A binder to this site on the Phytophthora reverse transcriptase zinc-binding domain-containing protein faces a mixed surface, where aliphatic and aromatic side chains lie among acidic and basic ones. It has to cover the nonpolar patches while accommodating the charges between them. All structures and binding outcomes here are predictions, with no measured affinities to support them.

Target sequence: MQERGCPQLRIHSTLALYISLRRCLIPVVHDVMLRLLFGDLIVGSRLYFLKALNPTVQQCVRESCVAIETLEHCFFSCPGLNDMWQSLWARWSKAFHAVLSWRLLLFPQPRDIKADWKQQHKTILLLCRVHTAIVFHATWRLRNNIHFEEAATQQPSTQGLMSSFRRHCQYMFQHSEELKLDGDAINSVLQRLGFDTPKPISLPQQGCRIWIPRP

Starting minibinder, 92 residues: SVEIMRRFIDELEELFGSGEAGELLKRYFEKMVKIRKGEIEEDDFEEKREIKDKLLRLIPQKLIYKILNHYDDAVMGKYDEAIEELKRYVRS

Folding the sequences together gives this model.
């Protein structure tokens, strides 16, 4: 029986993901993705010892949901997220033959990609991981706002997610040489999937100081 | 930036003092600074999980989420708003 769950082996694969994404993501988006991958997020399933104080403490925070809030439930399998994932994955399904799943979101692999997209697999995997990290960060922030009873909605805005993805893609394209990315491949993949494509920006201004990755 | 993160840690020390919760919060965010600098060690995330498990026994879950959300806002360029709102929440 093969043992794959040793801490050093999992840390090395997560370090590879950290390196590949660190320079392409806003730091808080990257941080949430890392915390998710290492199980550092406090989801309801970890809170069994608080049941005496709050009998529903392990339950999903979303309206009308009674499931235990596991990591997978919180970010993927909750019925309250079905419309969001269906909408978001419509474009990615053009490049992926694998059925959308929790594993695919966490660890997309070259074998998941359709044969006629295989020459662009590195760019597809990069962009998909960036997109997933953006969605997970927004989902986590909203989940917490629902917990605080400060949220008006039960899922992130698809428009807001697409806007954030567009901005990340613009950054990666604009800095593709510095980041050692293939800018032409980024444009080609985005166009083939039906996303907005980046445009050259001749002059940055003050609003771009929020966060910039470092080599 | 790391400088902003360290300023946030100083504010946490002021708000929570030298009690057990304050020391755990300081250690947690010092480890986040280390990771942000790219200095990731084998046990770092396991230690962060252990610290948060101890914090869950010492302070309300909502407060932990508030601290982490305001940390996010502070790092994203809304430092003053984040610290002011955190101070207001803790002192209320």
């Amino acid at each position: 029986m093969q043992e794959r769950g040793c801490p050093q082996l999992r840390i090395h694969s997560t370090l590879a993901l950290y390196i590949s994404l660190r320079r392409c993501l806003i730091p808080v988006v990257h941080d949430v993705m890392l915390r998710l991958l290492f199980g550092d997020l406090i989801v309801g399933s970890r809170l069994y010892f608080l049941k005496a104080l709050n009998p529903t403490v392990q339950q999903c925070v979303r309206e009308s949901c009674v499931a235990i809030e596991t990591l997978e439930h919180c970010f993927f399998s909750c019925p309250g997220l079905n419309d969001m994932w269906q909408s978001l994955w419509a474009r990615w399904s053009k490049a992926f033959h694998a059925v959308l799943s929790w594993r695919l979101l966490l660890f997309p692999q070259p074998r998941d990609i359709k044969a006629d997209w295989k020459q662009q697999h590195k760019t597809i995997l990069l962009l998909c991981r960036v997109h997933t990290a953006i969605v997970f960060h927004a989902t986590w922030r909203l989940r917490n706002n629902i917990h605080f009873e400060e949220a008006a909605t039960q899922q992130p805005s698809t428009q807001g997610l697409m806007s954030s993805f567009r901005r990340h893609c613009q950054y990666m394209f604009q800095h593709s040489e510095e980041l050692k990315l293939d800018g032409d491949a980024i444009n080609s993949v985005l166009q083939r999937l039906g996303f907005d494509t980046p445009k050259p920006i001749s002059l940055p201004q003050q609003g771009c100081r929020i966060w910039i990755p470092r080599p | 930036s790391v400088e902003i993160m360290r300023r946030f840690i100083d504010e946490l020390e002021e708000l929570f003092g030298s009690g057990e919760a304050g020391e755990l919060l300081k250690r947690y965010f010092e480890k986040m600074v280390k990771i942000r600098k790219g200095e990731i060690e084998e046990d770092d995330f396991e230690e962060k999980r252990e610290i948060k498990d101890k914090l869950l026994r010492l302070i309300p879950q909502k407060l932990i989420y508030k601290i982490l959300n305001h940390y996010d806002d502070a790092v994203m360029g809304k430092y003053d708003e984040a610290i002011e709102e955190l101070k207001r929440y803790v002192r209320s």

Each variant is made from the current lead, initially the starting design, and compared with it. Mutations are always in the binder.

R57M, in helix 3, leaves predicted binding about the same and is not retained. Both side chains rest against target F49, which suggests that this contact does not need a charge.

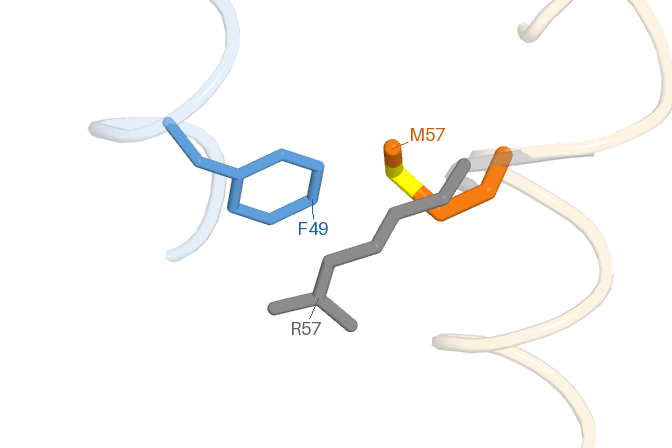
R57M beside target F49, with the old side chain in gray, the new one in orange and the target in blue. Only one of the repeated predictions is pictured each time, with dashes for its possible hydrogen bonds; the description keeps to bonds found in a majority of the models.

With K52L, also in helix 3, predicted affinity rises sharply. Lysine forms a salt bridge and a hydrogen bond with target D40, but sits near the like charge of target R35. Leucine gives up those bonds and still packs against target D40 and I42, while binder I64 also comes against I42. Removing the repulsion and placing a compact nonpolar group here probably outweighs the lost bonds. This variant becomes the current lead.

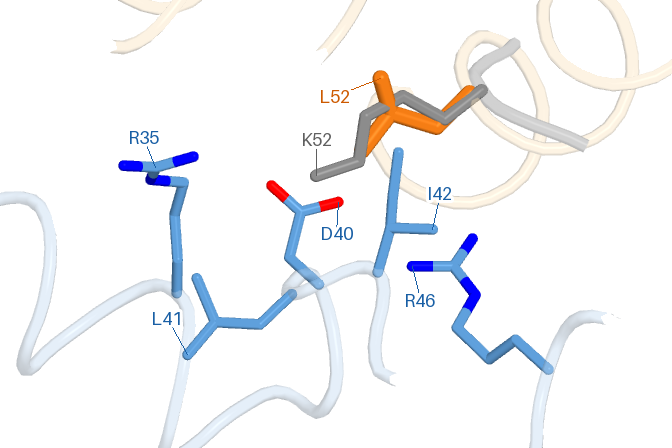
K52L among target R35, D40, L41, I42 and R46.

The helix 3 pair K48R and L56N is disfavored by the calculation and dropped. Arginine keeps the salt bridge to target D40 and adds one to D31, but approaches the positive R35. Asparagine touches target F49 in place of leucine's contacts with I42 and L47. Either repulsion or lost nonpolar packing could be responsible.

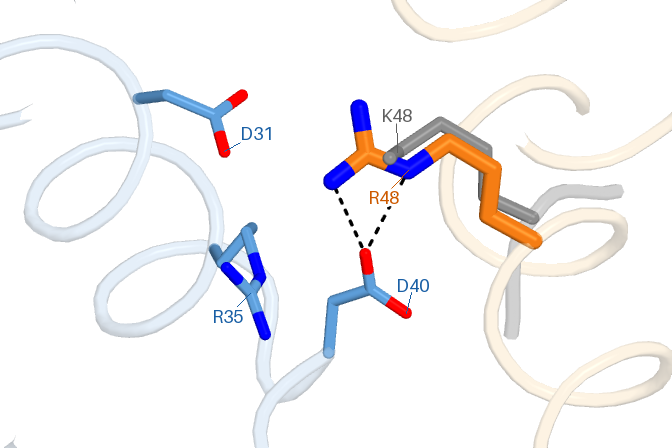
K48R with target D31, R35 and D40.

Q61L, in helix 4, makes predicted binding stronger and is carried forward. Glutamine only grazes target L47, L50, V57 and H147, whereas leucine settles against L47. A hydrocarbon side chain plausibly suits this largely nonpolar patch better.

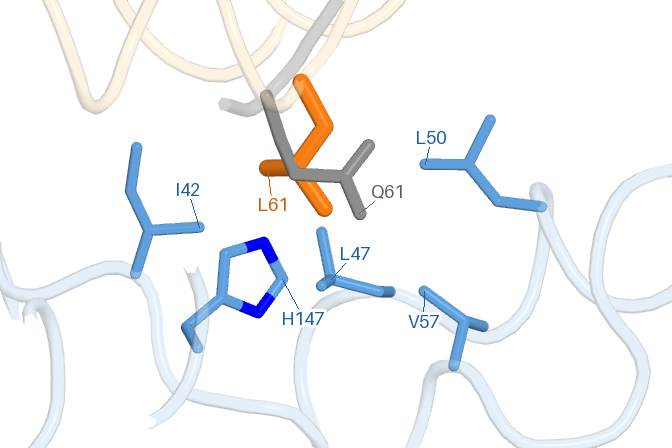
Q61L near target I42, L47, L50, V57 and H147.

L52Y has a strongly negative predicted effect, so leucine stays. Tyrosine keeps contact with target I42 but not D40, and binder K48 and L56 lose their packing against target D40 and L47, respectively. The ring may be too bulky to fit without disturbing its neighbors.

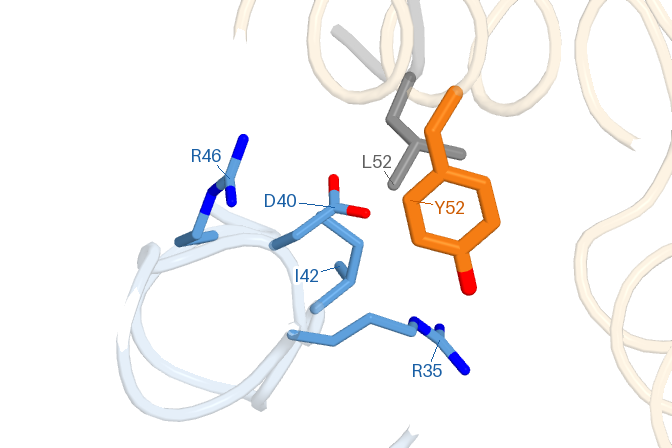
L52Y with target R35, D40, I42 and R46.

Predicted affinity falls with Y28F in helix 2, and the mutation is discarded. Removing the hydroxyl removes a hydrogen bond to target D40, which the remaining ring hardly reaches. That bond appears to be much of tyrosine's value here.

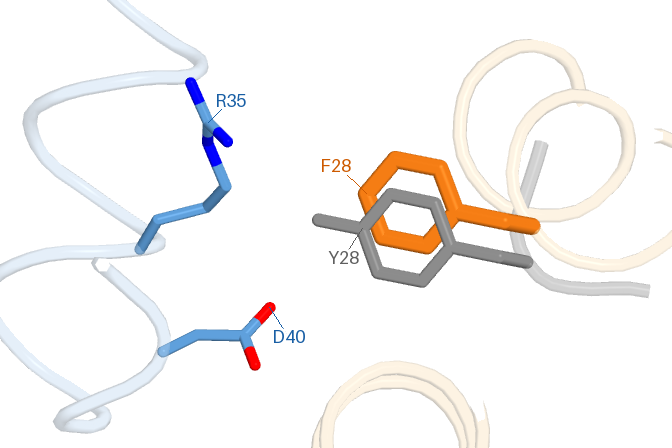
Y28F beside target R35 and D40.

The loop mutation I40R is about neutral in the calculation and is not kept. Contact shifts from target L15 to I19, and salt bridges gained elsewhere bring no evident net benefit.

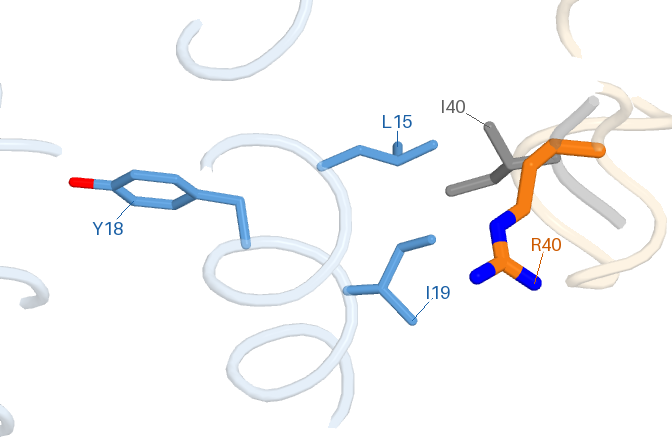
I40R near target L15, Y18 and I19.

D72E, in helix 4, is strongly favored by the calculation and joins the current lead. Both acids form a salt bridge with target R141, but glutamate also hydrogen-bonds to target H137 and lies against V28. Its extra methylene seems to supply the reach for new partners without sacrificing the charge pair.

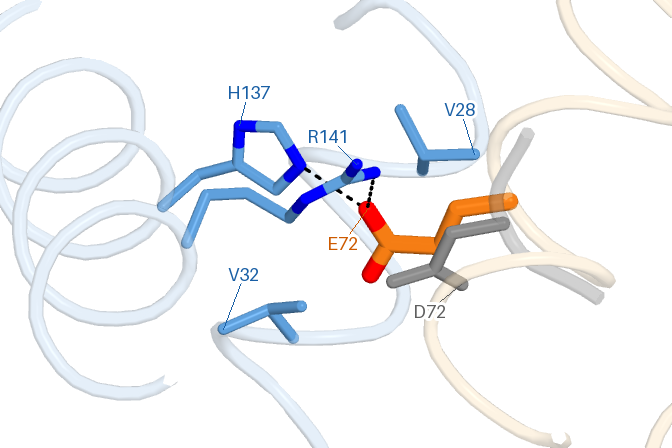
D72E among target V28, V32, H137 and R141.

A variant combining D53G in helix 3 with L68K in helix 4 is far less likely to bind, by the model, and is set aside. Glycine forfeits the salt bridge to target R46. Lysine brings a positive charge near target R35, which leucine only brushes, and binder Y28 loses its hydrogen bond to target D40. Both mutations look costly, but their shares cannot be separated.

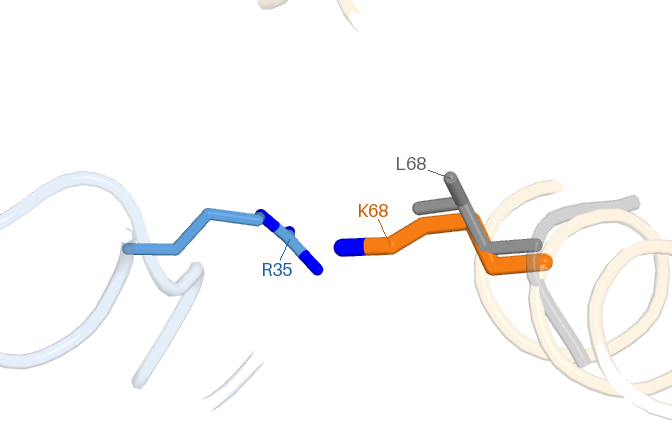
L68K beside target R35.

Predicted binding is weaker with R36K in helix 2, so arginine remains. Lysine preserves the backbone hydrogen bond to target R22 and the packing against P27, but loses the salt bridge to target D31 and the hydrogen bond to the P27 backbone. The longer, forked arginine evidently offers more than charge alone.

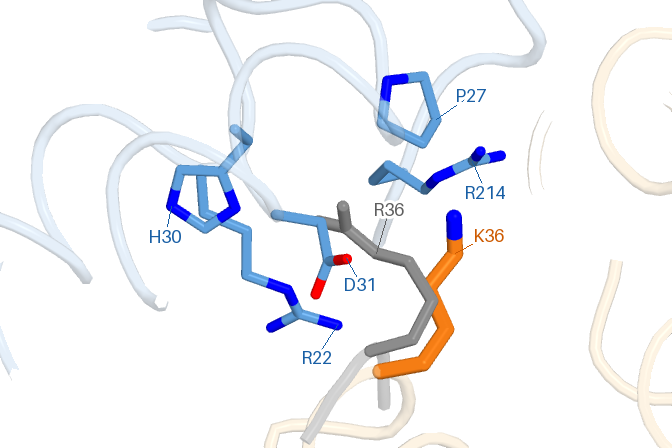
R36K with target R22, P27, H30, D31 and R214.

K62R, in helix 4, makes little difference to predicted affinity, and the current lead stands. Lysine lies against target H147, while arginine hydrogen-bonds to that residue's backbone and touches F148. The added bond yields no clear advantage.

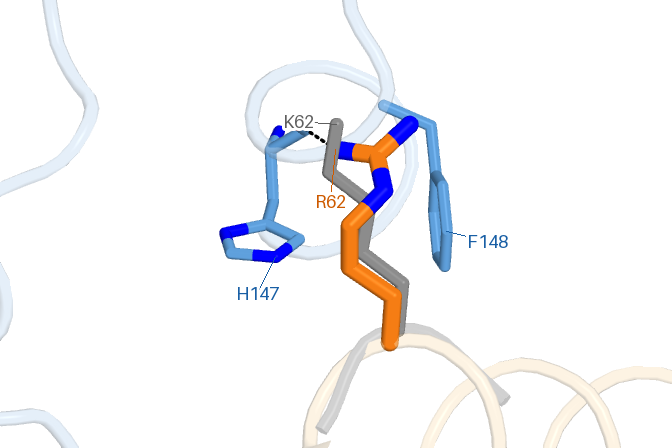
K62R beside target H147 and F148.

The predicted effect of E42P, in helix 3, is negligible, and it is not adopted. Glutamate makes only glancing contact with target Q8 and H12 in the current lead, and proline rests against H12. The position lies near the start of its helix, which may explain why proline is tolerated.

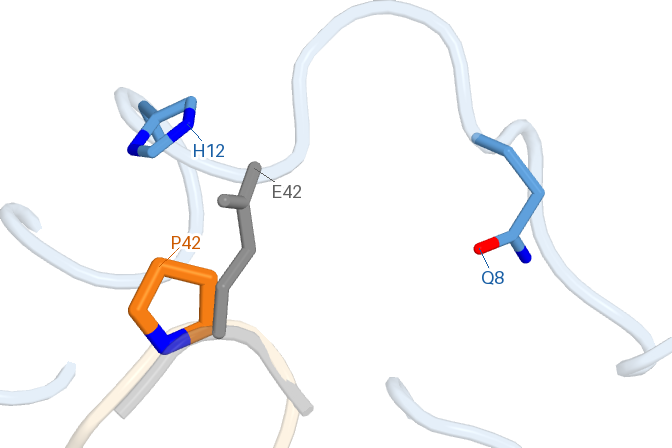
E42P near target Q8 and H12.

R49N, further along helix 3, leaves predicted affinity level and is not retained. Asparagine replaces a like-charge approach to target R46 with a hydrogen bond, and bonds to the target backbone at F38 instead of G39. Binder Y28 and R36 meanwhile lose polar links to target R35 and D31, so gains and losses may cancel.

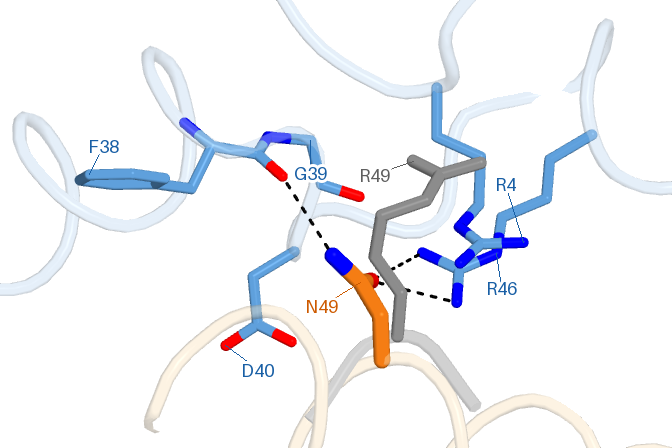
R49N among target R4, F38, G39, D40 and R46.

Together, I40M in the loop and N69M in helix 4 are neither favored nor disfavored by the calculation, and neither is kept. M40 largely withdraws from target L15 and I19. M69 trades a hydrogen bond to target N144 for packing against N144 and F148, plus a backbone hydrogen bond to R141. Opposing effects could be hidden within the pair.

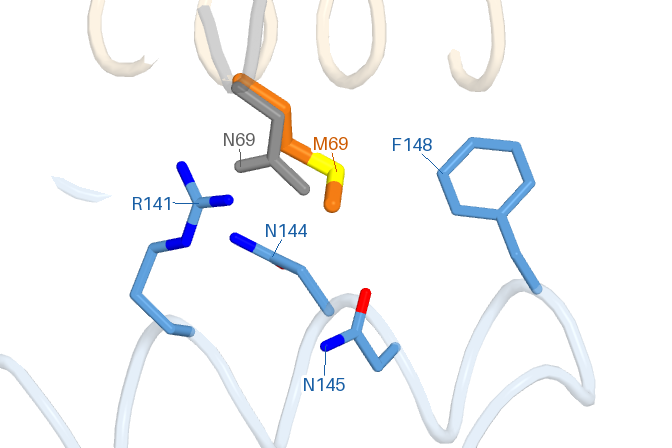
N69M with target R141, N144, N145 and F148.

With K48M in helix 3 and L68H in helix 4, predicted affinity rises, and both enter the current lead. Methionine stays against target D40, shedding lysine's salt bridge along with its repulsion from target R35. Histidine lies against R35 and hydrogen-bonds to it, where leucine scarcely makes contact. Both plausibly improve the surroundings of this arginine, although neither is tested alone.

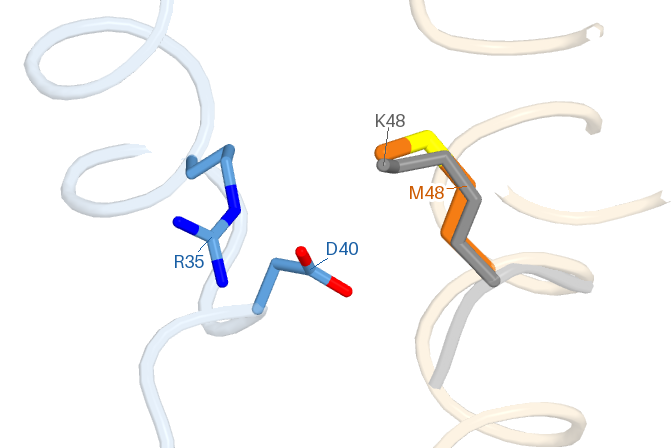
K48M beside target R35 and D40.

I64M, in helix 4, is about as likely to bind as the current lead, by the model, and is not carried forward. Methionine meets target I42 more fully than isoleucine does, but binder L56 loses contact with target L47, possibly offsetting the gain.

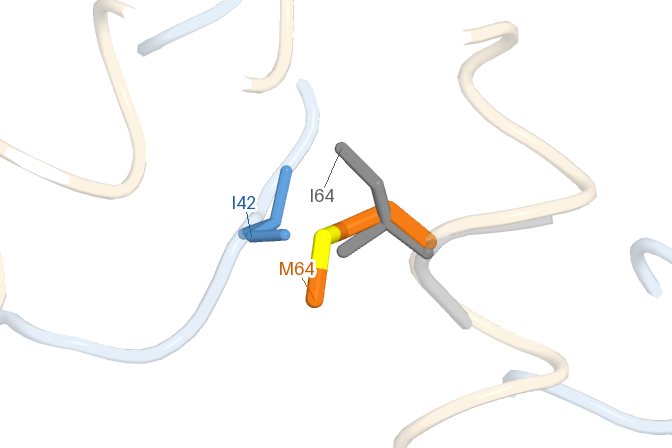
I64M next to target I42.

Predicted binding holds steady with K62E, so lysine stays. Glutamate hydrogen-bonds to target H147 and rests against F148, which lysine now only skims. Since lysine, arginine and glutamate fare alike, charge seems to matter little at this helix 4 position.

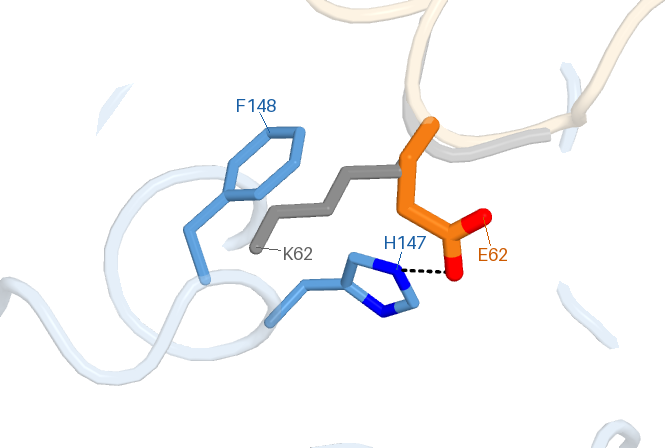
K62E with target H147 and F148.

M32Q, in helix 2, has no clear predicted effect and is not adopted. Packing against target D31 and R35 gives way to a hydrogen bond with D31, apparently an even exchange.

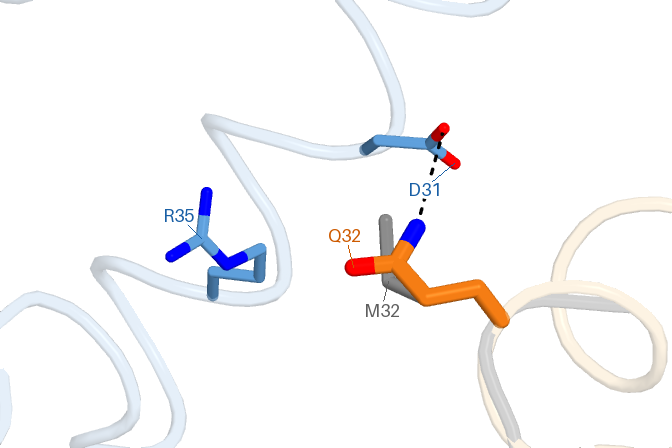
M32Q near target D31 and R35.

The best design overall carries K48M, K52L, Q61L, L68H and D72E. Its predicted binding is far stronger than that of the starting design, and its interface is modelled with confidence.

Final sequence: SVEIMRRFIDELEELFGSGEAGELLKRYFEKMVKIRKGEIEEDDFEEMREILDKLLRLIPLKLIYKIHNHYEDAVMGKYDEAIEELKRYVRS

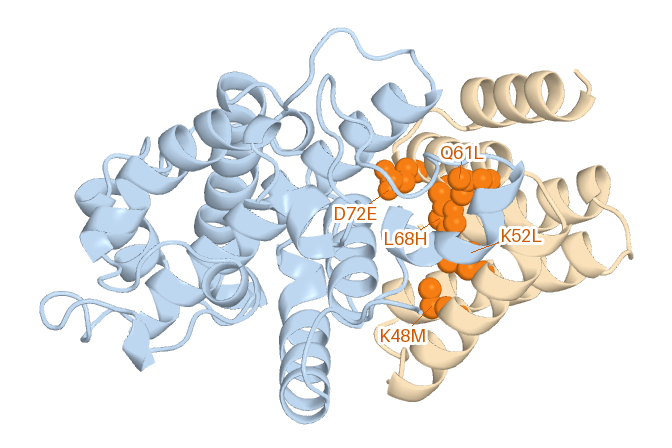
The whole final complex, with the target in pale blue, the binder in pale orange and the side chains that differ from the start as orange spheres.

The predictions favor a binder that covers target I42, L47 and F49 with moderately sized nonpolar side chains, here leucines at 52, 56 and 61. Binder F45 against target L34 and F38, and binder Y65 against target I42, W140, H147 and F148, extend this surface, although neither is varied. Around target R35 and D40, the calculation prefers uncharged partners: leucine at 52, the tyrosine hydroxyl at 28, and methionine at 48 together with histidine at 68.

Charge is favored where the side chain reaches several partners, as glutamate at 72 does with target R141 and H137, and arginine at 36 with target D31 and P27. The salt bridge from binder D53 to target R46 is probably worth keeping, though it is removed only in a double mutation. Binder positions 32, 40, 42, 49, 57, 62 and 64 tolerate the substitutions tried. The predictions argue against a bulky ring at 52 and against losing the polar bonds at 28 and 36. They also suggest avoiding positive charge near target R35 and, less certainly, a short polar side chain at 56.